The target is UDP-2,3-diacylglucosamine hydrolase from Betaproteobacteria.

Target sequence: MLTIAGTARFISDLHLRAERPDLTARFAAFLADTAAAKIEALFILGDLFEYWIGDDDLADPFNAQVCKLLRDLADRGTRIYFIAGNRDFLIGGTFAAAAGMRLLSDVETVGAGGTATLLMHGDTVCTDDIPYQEFRRMVRSPDWQRTFLARPLAERRAEVENLRRRSAEAMQGKTAAIMDANNASIREALTAHGCTRLIHGHTHRPGHEVIQLASGNAERWVLSDWDTGRGDALEIDAAGIRRIDLSA

Starting nanobody, numbered sequentially along its chain: EVQLLESGGGLVQPGGSLRLSCAASGRTLSDANMGWFRQAPGKGREFVATIFWPNGRAYYGDSVKGRFTISRDNSKNTAYLQMNSLRAEDTAVYYCAARFFPFGPFYDPELYYYWGQGTQVTVSS

Folding the sequences together gives this model.
Amino acid sequence: MLTIAGTARFISDLHLRAERPDLTARFAAFLADTAAAKIEALFILGDLFEYWIGDDDLADPFNAQVCKLLRDLADRGTRIYFIAGNRDFLIGGTFAAAAGMRLLSDVETVGAGGTATLLMHGDTVCTDDIPYQEFRRMVRSPDWQRTFLARPLAERRAEVENLRRRSAEAMQGKTAAIMDANNASIREALTAHGCTRLIHGHTHRPGHEVIQLASGNAERWVLSDWDTGRGDALEIDAAGIRRIDLSA
Amino acid sequence: EVQLLESGGGLVQPGGSLRLSCAASGRTLSDANMGWFRQAPGKGREFVATIFWPNGRAYYGDSVKGRFTISRDNSKNTAYLQMNSLRAEDTAVYYCAARFFPFGPFYDPELYYYWGQGTQVTVSS
């Protein structure tokens, strides 16, 4: 189990893209504050990017900009950890090395503030959506990913650009929280990993709740997505866990 | 550029069958997720069926499950929708759609960029 002796921070669902320089500026400011506060570890729980189509896209100026922001933080001594989300699960070792971050499994246990804390993006516990779970398993398979990544980069880029143009034309908040987390699946994951705290994103419904397990109480903390008037981080140290408001 | 062309629509009596075709040009469909959607007058687009690449697994909307079958013939760069036991409520314009990237649910029409022009299916006695 990974253990953080000092302070750890957690973010997710930034959905960074070139069309939203305001979100990129917020990210840069958050990373500068993280470095100034001498935070030991930053955990990114997926969907850092709106879409990631493969590490051979790192030369894109926007992707390089984000990579440099992370590298600069890592060079100042913060350990950076990444769990893939449903938008950026194609991030691989080339980007991770360039950014100075370590790729984690889809479900990870960390000791933080003396509490065993379960980390995930959150889509794996949306088990009521059986078709999504089947689709997720397919696109997370090595065989599928190898074939997709073998497509010419220009073709993969064209697909994303087409969707971005379509979304920009629609602009009416079509990207809502897609699926609810399943409470039984959450309890099972906490119990199976021996954790009394869960931190995840994905649902775009930030909050905190107490969960009753057979073994005692646990807590669930949900990170916000980043958008106009929305955004947060969680911070854990020896004094406990708290939410940092990044909505401004 | 990818173009999708539906054919096979028409008028059919309740209980009848139709087979829709979606011929693609400009790119092979062998690495696409293919979907069929339908739109009845005054309603939004309804998910009908999808076939996943590469494993060929199909998924169906609840209203058509057991009656419709999606398939593909990669040698003809064509997807098919076999519609059996047709009902009046199946009356709609049927659209073929394709996407080549892995993000988001396959039943969300907003996540498909390539669309055919649609073919009318009318189920009437």

All structures and binding outcomes here are computational predictions, and none has been measured.

Q: Binder L111, in CDR3, only grazes target L163. Is it true that L111V would leave binding unaffected?

A: No, predicted binding drops, and the starting design remains the reference. The variant cannot be placed reliably on the target, and so faint a contact does not explain the loss.

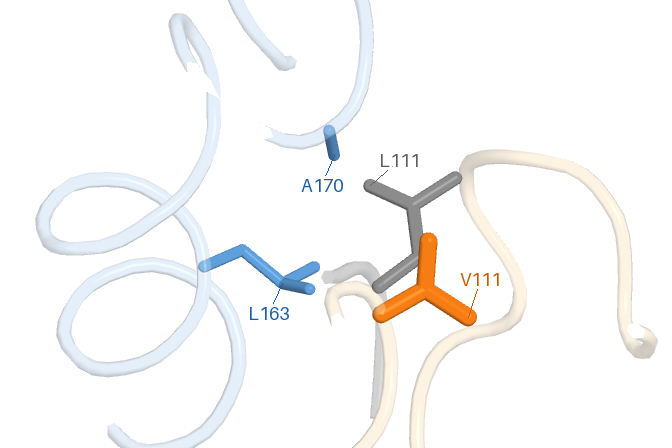
L111V near target L163 and A170, with the old side chain gray, the new one orange and target residues blue. Throughout, dashed lines are the polar contacts of just the one model drawn; the discussion ignores those that don't recur across predictions.

Q: Binder Y113, in CDR3, rests against target N162. Would ordering Y113A give me a better binder than I have now?

A: Yes, a far better one by prediction, and it becomes the reference. Alanine sits against target E159 and L163, and the backbone of binder F100 gains a hydrogen bond to E159, although binder R27 and Y114 lose their polar links to that glutamate. The small side chain probably lets CDR3 settle closer to this target helix.

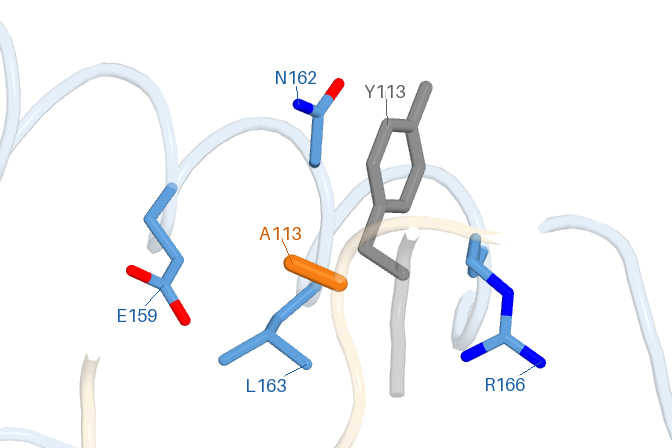
Y113A with target E159, N162, L163 and R166.

Q: Binder R99, in CDR3, lightly brushes target F135 and E159. Is R99L something I'd regret ordering?

A: Probably; modelled binding gets much worse, so R99 stays. Leucine finds no lasting contact, binder F52 loses target F135, and binder D31 loses its backbone hydrogen bond to target R151. Arginine may help position the loops despite touching little itself.

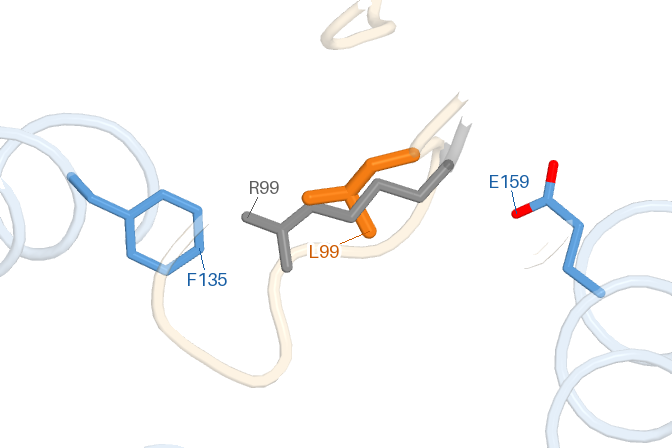
R99L with target F135 and E159.

Q: Binder F106, in CDR3, lies against target P131. Is F106Y predicted to improve on the reference?

A: No, the two are roughly equal, and F106 is kept. Tyrosine meets the same proline, suggesting that the ring does the work and the hydroxyl adds little.

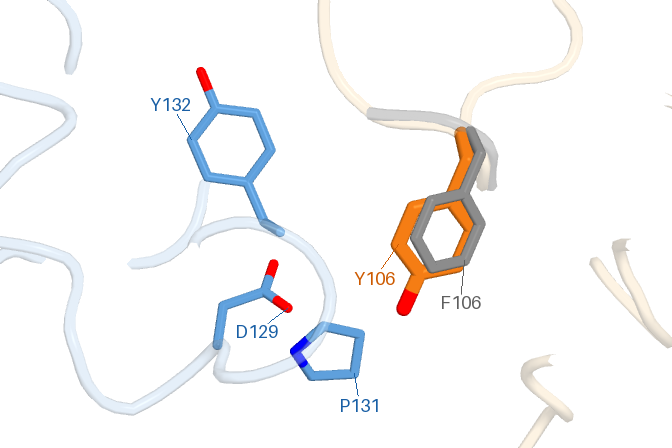
F106Y with target D129, P131 and Y132.

Q: Binder F101, in CDR3, contacts target I53 and F148, and its backbone hydrogen-bonds to target E159. Is F101P a gain-of-affinity substitution?

A: No, it sharply reduces predicted affinity and is dropped. Proline touches target F148 and E159, but the hydrogen bond disappears, as does one from the backbone of binder F100 to target R151. The likely cause is that proline has no backbone NH to donate and restricts the loop's shape.

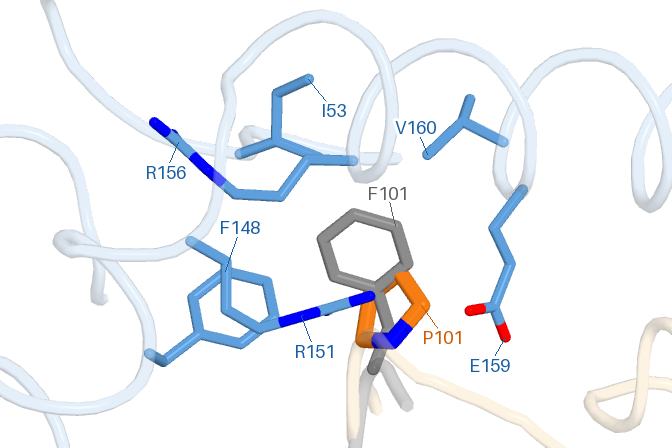
F101P with target I53, F148, R151 and E159.

Q: Binder Y59, in CDR2, leans on target P131 and hydrogen-bonds to target E134. Is Y59R predicted to strengthen or weaken binding?

A: To weaken it greatly, so Y59 stays. No dependable bound arrangement emerges. Arginine could in principle pair with the glutamate, but apparently cannot replace tyrosine's combination of flat ring and hydroxyl.

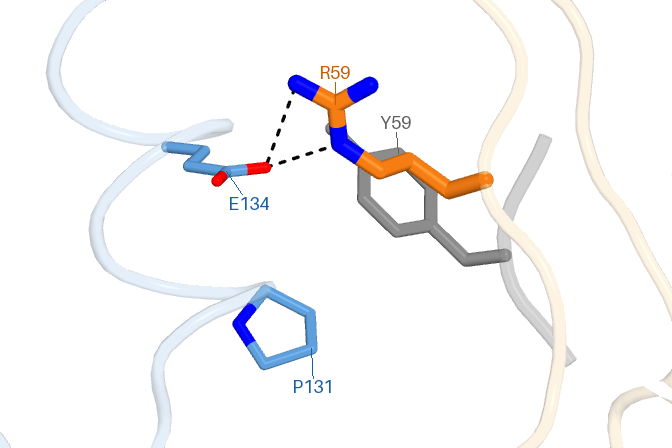
Y59R with target P131 and E134.

Q: Binder N33, in CDR1, has no consistent contact with the target. Would N33T leave binding unaffected?

A: Yes, predicted binding is essentially unaffected, and N33 is retained. Threonine just reaches target F135, while contacts elsewhere are both gained and lost. Neither side chain seems to contribute much directly.

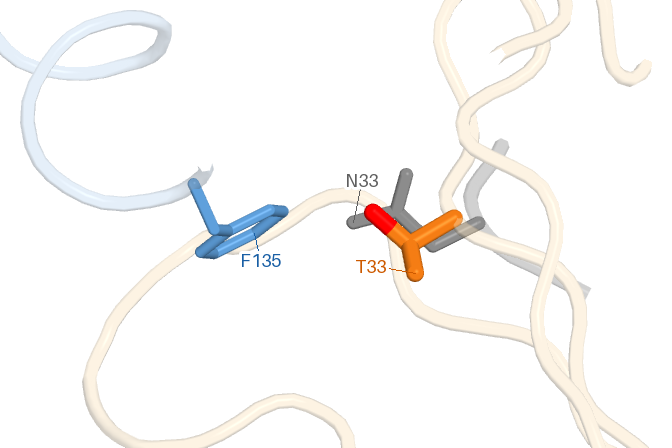
N33T with target F135.

Q: Binder Y112, in CDR3, hydrogen-bonds through its backbone to target R166. Would ordering Y112R give me a better binder?

A: No, it is expected to bind far worse, and Y112 stays. The model finds no convincing placement for it. A positive charge near target R166 may be repelled, or the tyrosine ring may support the fold of CDR3.

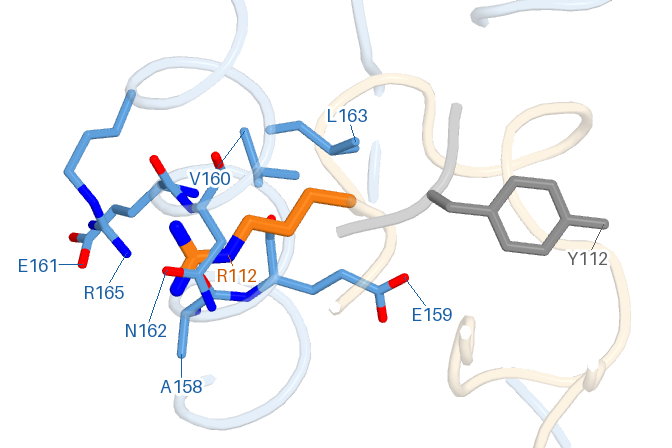
Y112R laid onto the reference's pose, with target E159, N162, L163 and R165.

Q: Binder F103, in CDR3, nestles against target Y51 and I53. Would I regret ordering F103W?

A: Not really; computed binding is about the same, and the reference keeps F103. Tryptophan holds both contacts, adds target R87, V160 and L163, and hydrogen-bonds to the backbone of R87. The extra contacts bring no clear gain, perhaps because fitting the larger ring has a cost.

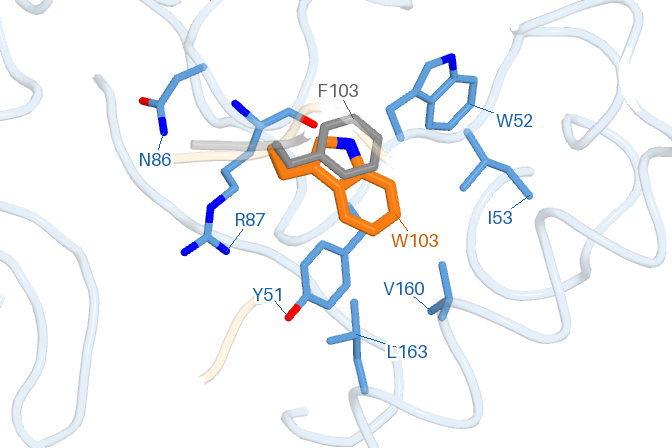
F103W with target Y51, I53, R87, V160 and L163.

Q: Binder F101 still touches target I53 and F148, with its backbone bonded to target E159. Does F101Y raise affinity?

A: No, predicted affinity hardly moves, and the change is not kept. Tyrosine preserves the bond and the F148 contact, leaves I53, and reaches target E155 and R156, hydrogen-bonding to the latter's backbone. These gains and losses may cancel.

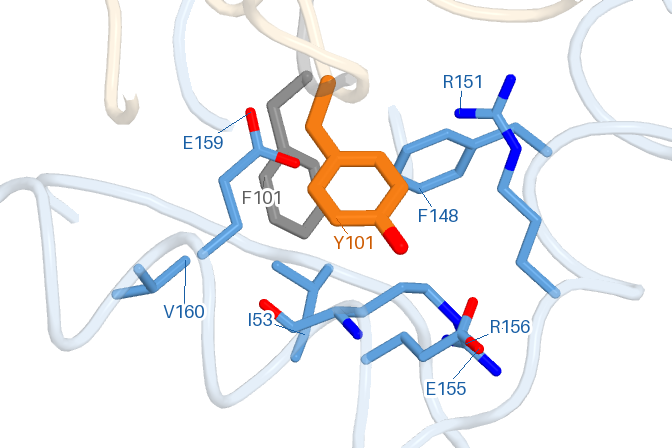
F101Y with target I53, F148, E155, R156 and E159.

Q: Binder A113 sits against target E159 and L163. Is A113M predicted to strengthen or weaken binding?

A: To weaken it considerably, so A113 stays. Methionine touches target N162 and L163, and binder F100 loses the backbone hydrogen bond to target E159 that came with alanine. Since tyrosine also fares poorly here, bulk probably holds the loop away from the helix.

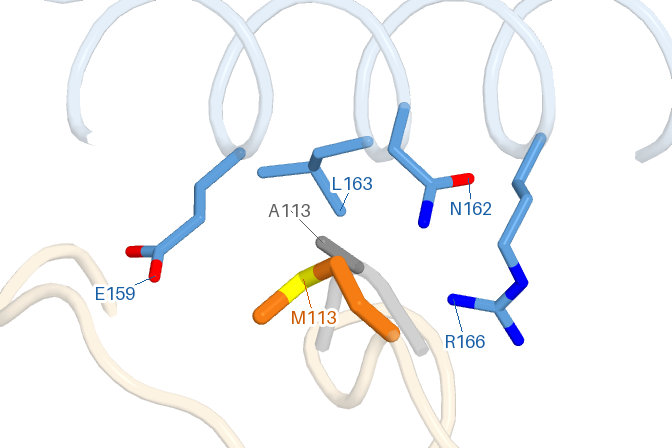
A113M with target E159, N162, L163 and R166.

Q: Binder F101 again starts against target I53 and F148, its backbone bonded to target E159. Is F101L predicted to be an improvement?

A: Yes, a large one, making Y113A/F101L the reference. Leucine keeps the backbone bond and contacts target F148, E159 and V160. Neighbouring binder P102 trades target F135 for F89 and F148. A smaller side chain that retains the backbone NH may let the loop fit this hydrophobic patch better.

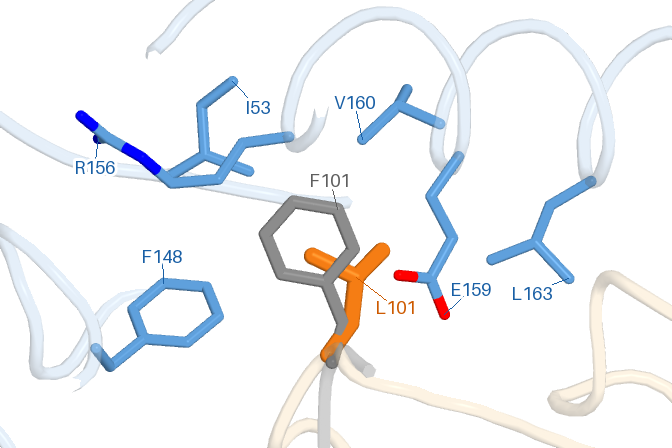
F101L with target I53, F148, E159 and V160.

Q: Binder P54, in CDR2, touches target M138. In CDR3, the F100 backbone bonds to target R151 and E159, L101 contacts target F148, E159 and V160, and A113 meets target E159, N162 and L163. Would ordering P54F/F100L/L101F/A113Y give me a better binder?

A: No, a worse one by prediction, and the reference stands. Binder F54 adds target D143 and W144, L100 touches only target E159, F101 meets target Y51, E159, V160 and L163, and Y113 lies on target N162 and R166. All three CDR3 positions lose their backbone hydrogen bonds. Undoing two earlier gains plausibly explains the decline, but no single change can be blamed.

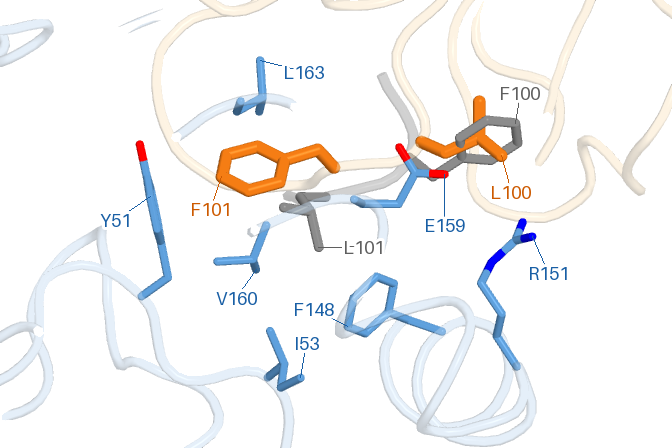
L101F/F100L with target Y51, F148, R151, E159 and L163.

Q: With leucine at binder position 101, F103 contacts target Y51, I53, R87, F89 and L90. Is F103W something I'd regret ordering now?

A: Probably; predicted binding gets worse, so F103 stays. Tryptophan makes the same contacts as in its earlier round, but now this means giving up target F89 and L90. It may also compete with binder L101 for room, since both reach target V160.

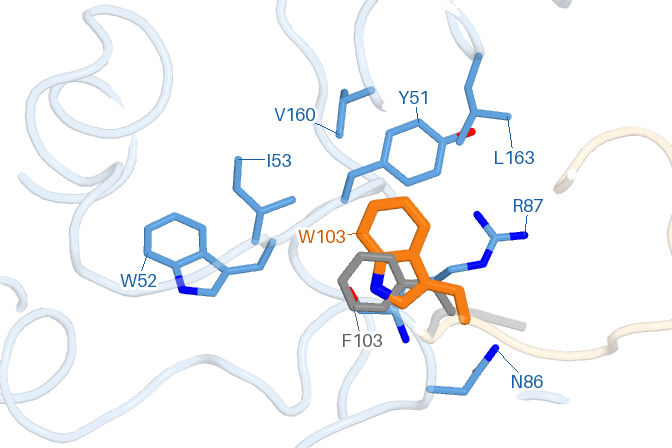
F103W with target Y51, I53, R87, V160 and L163.

Q: Binder D31, in CDR1, forms a salt bridge and a backbone hydrogen bond with target R151, and binder P54 touches target M138. Binder L101 contacts target F148, E159 and V160, while binder F103 meets target Y51, I53, R87, F89 and L90. Does D31T/P54F/L101G/F103W bring a gain in affinity?

A: Yes, predicted affinity improves, and this becomes the reference. Binder T31 lies on target W144, T147 and F148, and binder F54 on target M138, D143 and W144, while binder W53 loses its hold on that helix. Binder G101 keeps the backbone bond to target E159. Binder W103 spans target Y51, I53, R87, F148, E159, V160 and L163, with hydrogen bonds to R87 and the backbone of target W52. Glycine may free the space that tryptophan needs, though the four changes arrive together and share the credit.

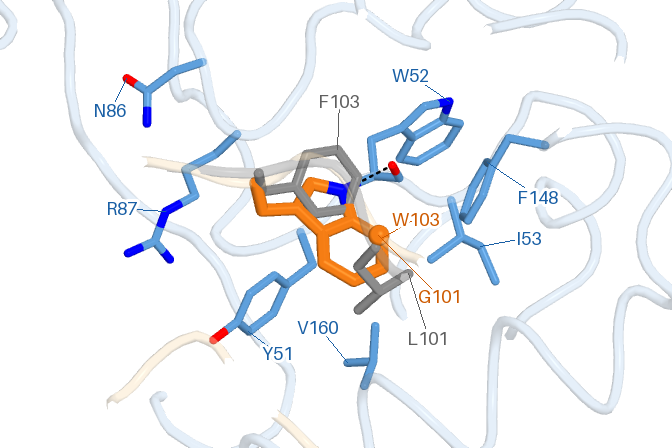
F103W/L101G with target Y51, W52, I53, R87, F148 and V160.

The best design overall carries D31T/P54F/F101G/F103W/Y113A relative to the start, and is predicted to bind far better than that design.

Final sequence: EVQLLESGGGLVQPGGSLRLSCAASGRTLSTANMGWFRQAPGKGREFVATIFWFNGRAYYGDSVKGRFTISRDNSKNTAYLQMNSLRAEDTAVYYCAARFGPWGPFYDPELYAYWGQGTQVTVSS

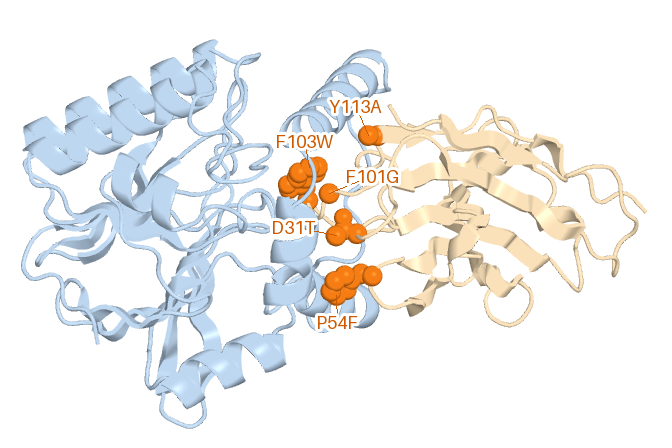
The whole final complex, with the target pale blue, the binder pale orange and side chains that differ from the start as orange spheres.

The predictions favor a CDR3 that fits closely against the target helix bearing E159 and L163. That calls for a small residue such as alanine at binder 113, and backbone hydrogen bonds from binder 100 and 101 to target E159. Binder P102 and an aromatic ring at 103 cover the hydrophobic surface around target Y51, I53, F89 and F148. Binder positions 101 and 103 seem best chosen as a pair: leucine with phenylalanine, or glycine with tryptophan. The latter pair appears only alongside binder T31 and F54, which cover the area around target W144.

The predictions also favor keeping binder Y59 against target P131 and E134, with either phenylalanine or tyrosine at binder 106. Binder R99, L111 and Y112 are worth preserving despite their sparse contacts. The choices to avoid in the binder are proline at 101, bulk at 113, arginine at 59 or 112, and W103 beside L101.